# Varying a minibinder against a pectinesterase inhibitor domain-containing protein

Our target is a pectinesterase inhibitor domain-containing protein from fabids.

Target sequence: MASKIFFLLFLLFLAYPHQHACVNGDATLIKRTCKNTKYYNLCFSSLKSDPSSPNADPKGLAVIMIGIGMSNATSTSSYLSSKLLSPSNNTTLKRVIKECADKYTYAGDALQASVQDLLNEAYDYAYMHITAAKDYPNACHNAFKRYPALSYPLDLARREDGLKHICDVAMGIIDNLDCEQELPSPNSEFERFVASKFEKVSKRASLMKKSLMKMNEKMDEIIKHYLKSSKSREESTNEDDDESSEEDSMDSSETE

Starting binder: SPMDEVVELFEEALEGYELAKNSPKLMKFFLKLGRQLLKLLAEATKYVEKMEILAPPEVARENKRKLDRVNAMVDELLRKLEEWQAS

Here is the predicted structure of the unmutated complex.
Amino acid sequence: MASKIFFLLFLLFLAYPHQHACVNGDATLIKRTCKNTKYYNLCFSSLKSDPSSPNADPKGLAVIMIGIGMSNATSTSSYLSSKLLSPSNNTTLKRVIKECADKYTYAGDALQASVQDLLNEAYDYAYMHITAAKDYPNACHNAFKRYPALSYPLDLARREDGLKHICDVAMGIIDNLDCEQELPSPNSEFERFVASKFEKVSKRASLMKKSLMKMNEKMDEIIKHYLKSSKSREESTNEDDDESSEEDSMDSSETE
Amino acid sequence: SPMDEVVELFEEALEGYELAKNSPKLMKFFLKLGRQLLKLLAEATKYVEKMEILAPPEVARENKRKLDRVNAMVDELLRKLEEWQAS
Repeated sequence: MASKIFFLLFLLFLAYPHQHACVNGDATLIKRTCKNTKYYNLCFSSLKSDPSSPNADPKGLAVIMIGIGMSNATSTSSYLSSKLLSPSNNTTLKRVIKECADKYTYAGDALQASVQDLLNEAYDYAYMHITAAKDYPNACHNAFKRYPALSYPLDLARREDGLKHICDVAMGIIDNLDCEQELPSPNSEFERFVASKFEKVSKRASLMKKSLMKMNEKMDEIIKHYLKSSKSREESTNEDDDESSEEDSMDSSETE
Repeated sequence: SPMDEVVELFEEALEGYELAKNSPKLMKFFLKLGRQLLKLLAEATKYVEKMEILAPPEVARENKRKLDRVNAMVDELLRKLEEWQAS
């Protein structure tokens, strides 16, 4: 059994020489893997600290990141469930907290499904399941928004951002795995029509994405320049009476 | 408006699901398109966030409305794909 698997991997190695770069994970593989993710420092520190990473291939690194996301989702669900045990007469708040605890459980379940997808090399399904896991925190946030008297807790907002960042990193790692999945040939007139339609939409999407990337880069330069100018006028920031304004306290000046 | 093209692409994706849903072969083409659209959505989200900082309030609100519509379409597509995978 093991010698057959080794022999098959050896044959694949010989047949596809440029795949030599897809070997087991060391620090160099972790750096290359994280370079193409949205949050490089989060990716690198997370994978570097996990004891399984030195022996992981790129798929294994994705599974490790998803495992971190699953732990985050479970921890958040437990945190929310512990809030239900607190003495409180606010039945609306408890109902929303229960809904949120369920949503974070569903996020963990979706991430677990994505691990199974990766093991089956169904990378498109894995990507979609991680997207679903990323959306469940939004459903929790929206549940709070239904009741204007409720405040969205800062701890929950931090947990929401944390899980979304982990999901974005995992999706970036998976994107690097799907370099060679071949599409079947469309054979019927209908299949060719639909496949051609999808290719046209995909090309338009790629062009729009590139255009948005350029616009986003230019806006980043403008915002950076504005923040630098605002920072030099720091002593005149008293125009905001409360400074704890819920909309403006998180503007881009904190990341400079 | 860049957000008009983004909305149109996701509307076409919703229609595309209906064309592909009865064919496992075409679903592979659709899932690949779906991944490209989610990468586009990530950049569109950044664009809307930055426009909230830089653009007049009316423009920023309209961009946010279009992004919300796109996110609703994504939620619907994800629900449809979960049903399809379970069938």

Every structure and binding outcome here is computed, with no measurement behind it.

## E43->K

For E43->K, on the binder's second helix, the predicted binding outlook is neutral. Glutamate rests against target L212 and M213 and hydrogen-bonds to N216. Lysine keeps that packing and the backbone bond to N216, loses the side-chain bond, and replaces binder K39 against target K209. The starting design remains our parent sequence.

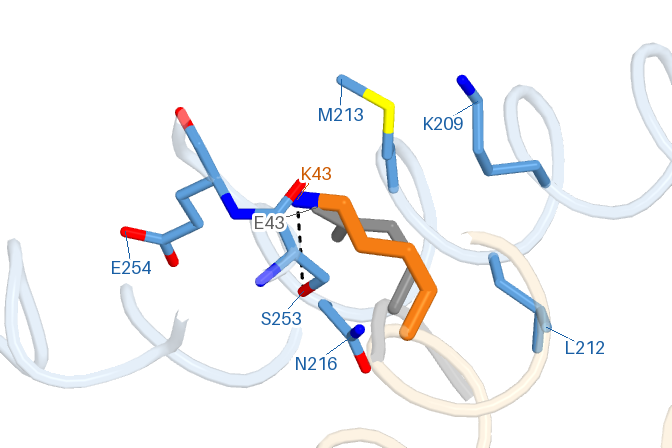
E43->K, with the old side chain gray, the new one orange, and target residues including K209, L212, M213 and N216 blue. Here and below, any dashes link polar atoms that lie close in one sampled model; a bond that most other predictions lack is treated as absent in the text.

## E43->Y

Introduce E43->Y and you get no shift in predicted binding. Tyrosine makes the same contacts as lysine did. Since acidic, basic and aromatic side chains fare alike, charge seems to matter little here.

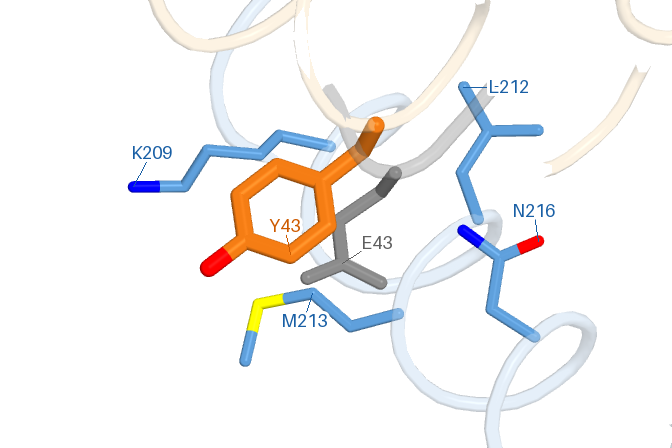
E43->Y beside target K209, L212, M213 and N216.

## L33->H

When we model L33->H, also on helix 2, the complex is about as stable as before. Histidine stays against target F198 and S202, trades V201 for E199, and hydrogen-bonds to S202. Meanwhile, binder L37 picks up target V201, perhaps covering for the missing leucine.

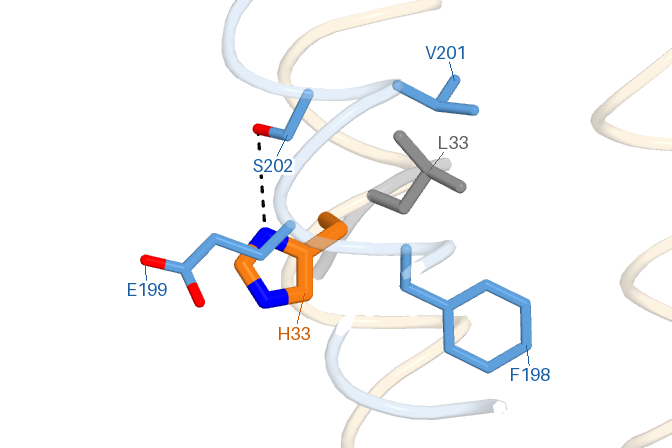
L33->H among target F198, E199, V201 and S202.

## S23->N

The computed outlook for S23->N is neutral. In the loop between the binder's first two helices, serine only grazes target E191. The longer asparagine forms a hydrogen bond with it, which may be worth little more than the bonds to water it replaces.

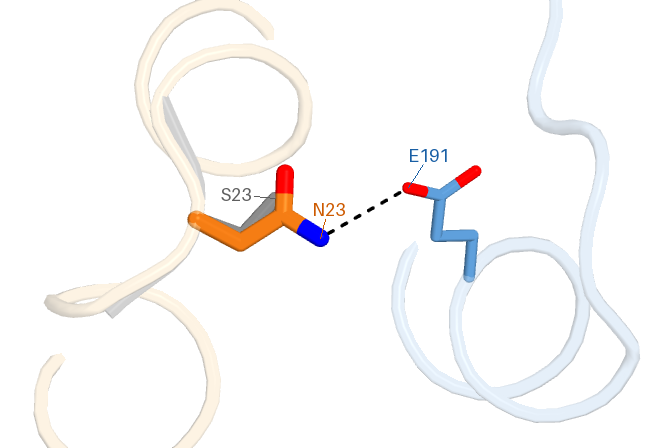
S23->N next to target E191.

## E43->D

Put in E43->D and predicted binding holds level. The shorter acid forms a salt bridge with target K209 but gives up M213 and the side-chain bond to N216. Every variant here retains target L212 and the backbone bond to N216, which may explain the tolerance.

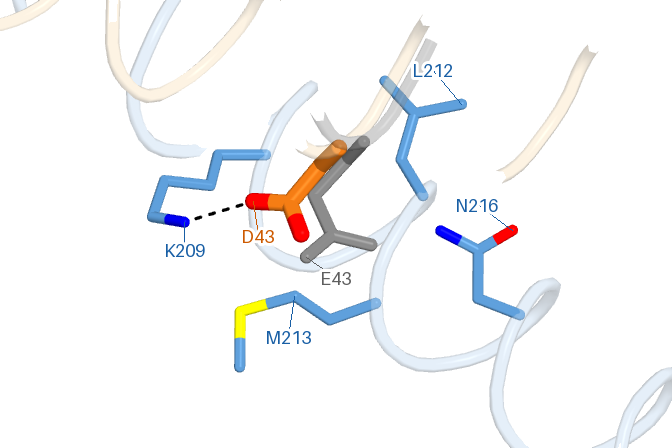
E43->D with target K209, L212, M213 and N216.

## I53->P

Modeling I53->P leaves the complex's stability essentially unaffected. Isoleucine, late in helix 2, leans on target I223, whereas proline has no lasting contact. Elsewhere, binder R35 gains a hydrogen bond to the backbone of target I174. Proline usually disrupts helices, but may cost less near an end.

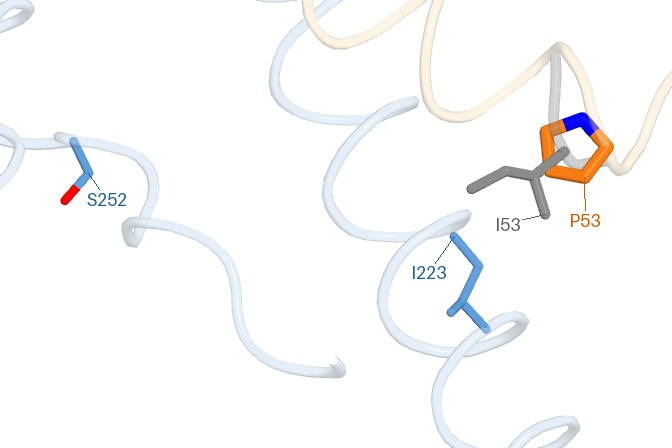
I53->P with target I223 and S252.

## Y47->N

For Y47->N, the binding forecast is neutral. This helix 2 tyrosine lies across target L212, M215 and M219. Asparagine lets go of the methionines and adds a hydrogen bond to target N216, so a polar gain may offset the lost packing.

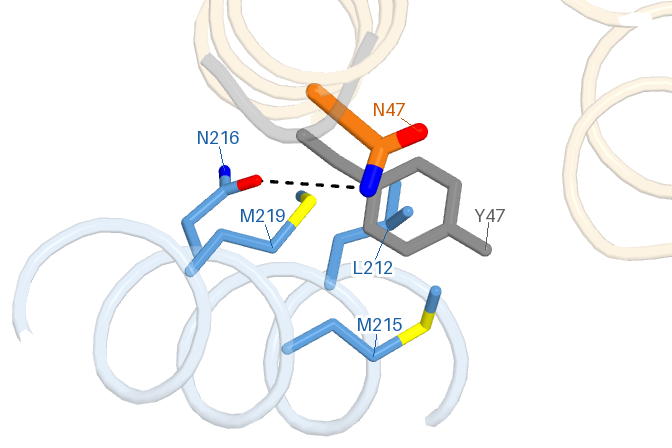
Y47->N beside target L212, M215, N216 and M219.

## L26->H

Try L26->H and you see no real change in predicted binding. Early in helix 2, histidine meets target F190, E191 and V194, just as leucine does, so its ring seems an adequate stand-in. The parent sequence is still the starting design.

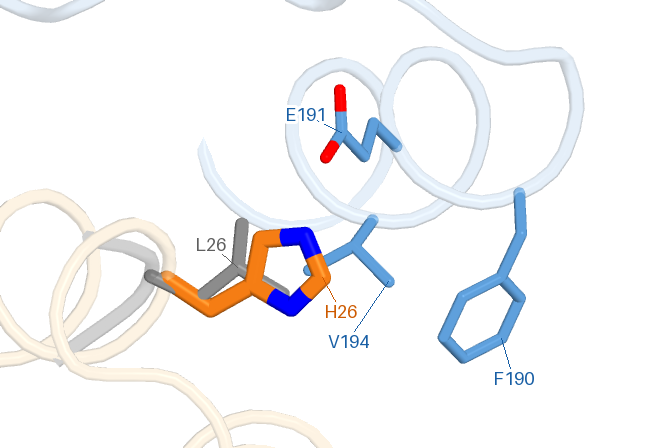
L26->H near target F190, E191 and V194, with the old binder overlaid on the new pose.

## F29->R

When we model F29->R, the complex is stabilized. On helix 2, phenylalanine touches the target loop at L183, P184 and P186, along with helical A195 and F198. Arginine keeps L183 and A195 and hydrogen-bonds to the backbone of P184. Nearby, target E191 loses its salt bridge with binder K25 and gains a hydrogen bond from binder S23.

Why might less packing do better? Loops often leave backbone carbonyls available, and a long side chain with a hydrogen-bond donor at its tip plausibly suits this one better than a ring does. R29 joins the parent sequence.

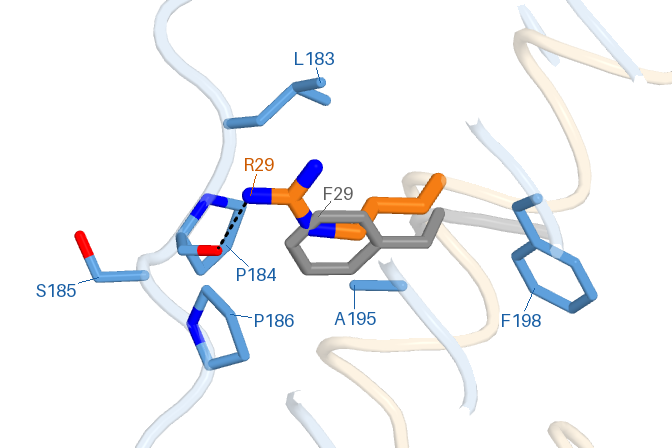
F29->R among target L183, P184, S185, P186, A195 and F198.

## R29->K

Against this new parent sequence, the predicted outlook for R29->K is neutral. Lysine loses target L183 but keeps A195 and the bond to the P184 backbone. That supports the idea that a long, positively charged donor is what counts. We carry arginine forward.

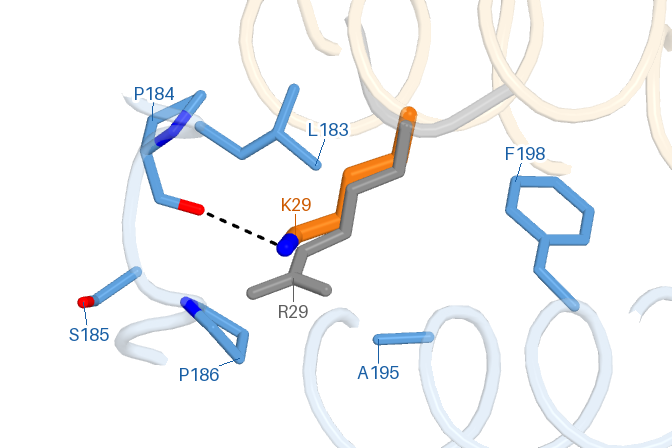
R29->K with target loop residues L183 to P186, plus A195 and F198.

## R35->A

Introduce R35->A and computed binding stays about where it is. This helix 2 arginine forms salt bridges with target D124, D175 and D178. Alanine loses them and merely brushes target L12, while binder L31 comes away from target D124, Y125 and M128. The contacts don't explain why this costs so little. The parent sequence keeps R35.

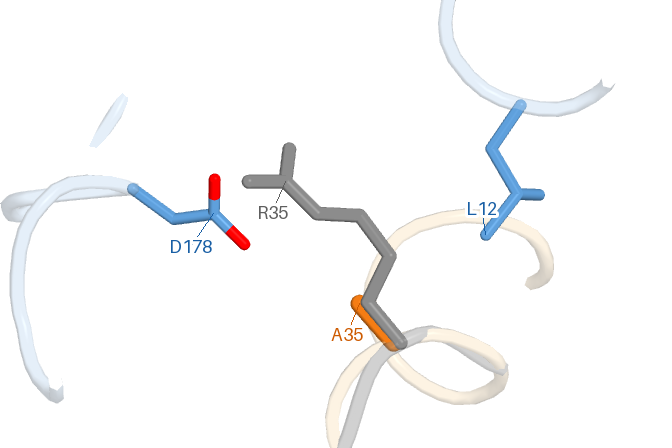
R35->A with target L12 and D178, the old binder superimposed on the new pose.

## L78->R

With L78->R modeled, the complex becomes more stable. Leucine, on helix 3, sits against target M128, T131 and A132, and arginine retains M128 and A132. Other contacts shift too: binder K39 reaches target Y127 and binder L81 gains a backbone hydrogen bond with target Y125, while binder L31, K32 and R35 each lose some packing.

Positive charge may suit a region that includes target D135, but R78 shows no salt bridge, so the cause is uncertain. This substitution joins R29 in the parent sequence.

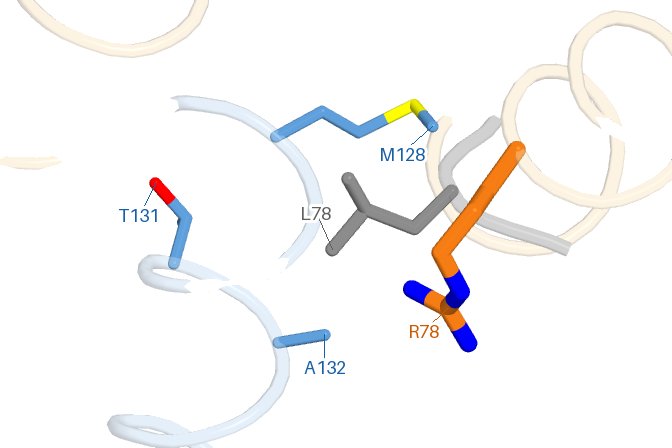
L78->R beside target M128, T131 and A132.

## P2->V

The expected effect of P2->V on binding is neutral. At the start of helix 1, proline touches target M215, and valine adds L212. A little more hydrophobic contact probably buys little at a chain end, where helices tend to fray.

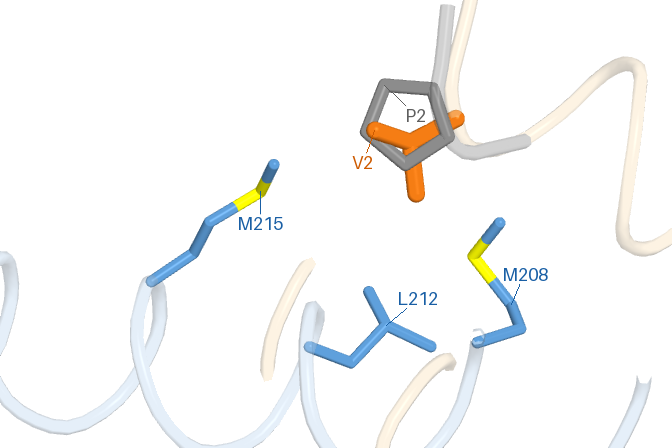
P2->V near target M208, L212 and M215.

## L9->I

Make the substitution L9->I and predicted binding is much the same. Both isomers reach from helix 1 to target R204 and A205, but isoleucine exchanges V201 for M208. That looks like an even trade of hydrophobic partners.

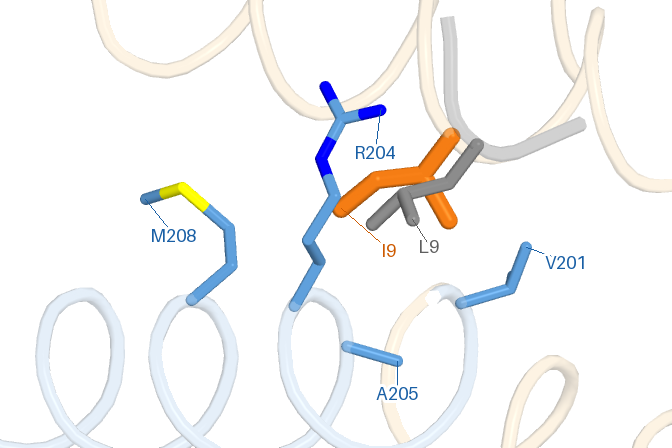
L9->I with target V201, R204, A205 and M208.

## L19->D

When we model L19->D, the complex is about equally stable. This helix 1 leucine contacts target F190, V194 and K197. Aspartate keeps V194, loses F190 and forms a salt bridge with K197, which may just repay the lost packing and the cost of shedding water. We keep leucine.

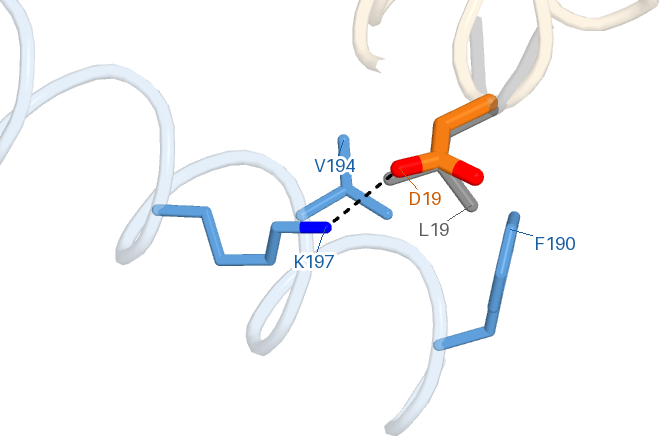
L19->D beside target F190, V194 and K197.

## The best design and what this target wants

The best design of the series carries F29->R and L78->R, and is predicted to bind far better than the start, with a confidently modeled interface.

Final binder: SPMDEVVELFEEALEGYELAKNSPKLMKRFLKLGRQLLKLLAEATKYVEKMEILAPPEVARENKRKLDRVNAMVDELRRKLEEWQAS

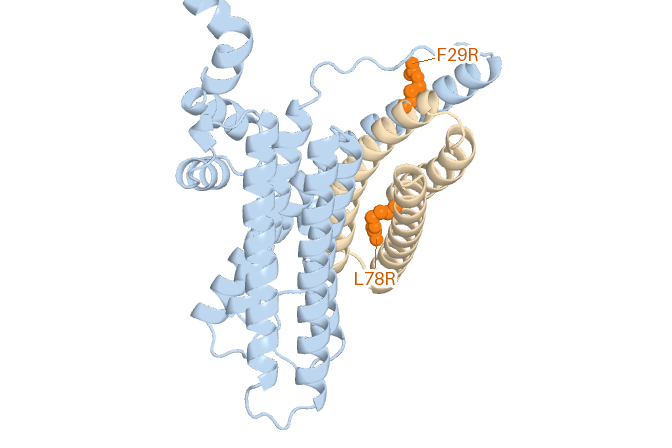
The whole final complex, with the target pale blue, the binder pale orange, and the side chains from F29->R and L78->R as orange spheres.

So what do the predictions favor? At binder position 29, they favor arginine or lysine, able to reach the backbone of target P184. At position 78, they favor arginine lying against target M128 and A132.

Much of the remaining modeled interface runs along helix 2. Binder L26, F30, L33, L40, Y47 and L54 follow the target's helical surface from F190 to I223, and binder L38 meets target Y127, M128 and T131. Side chains with packing surface fit these sites, although histidine is tolerated at 26 and 33, and asparagine at 47. Opposite charges pair up alongside: binder E5, E8 and E12 with target R204, and binder K32, R35 and K39 with the target's acidic patch of D124, D175 and D178.

No trial clearly lowers predicted binding, so the residues to avoid are simply the outperformed ones, phenylalanine at 29 and leucine at 78. Also avoid judging a substitution by its contacts alone. New salt bridges from positions 19 and 43 bring no predicted gain, and removing those of R35 brings no clear loss. The predictions favor keeping the hydrophobic face and placing long, positively charged side chains at 29 and 78.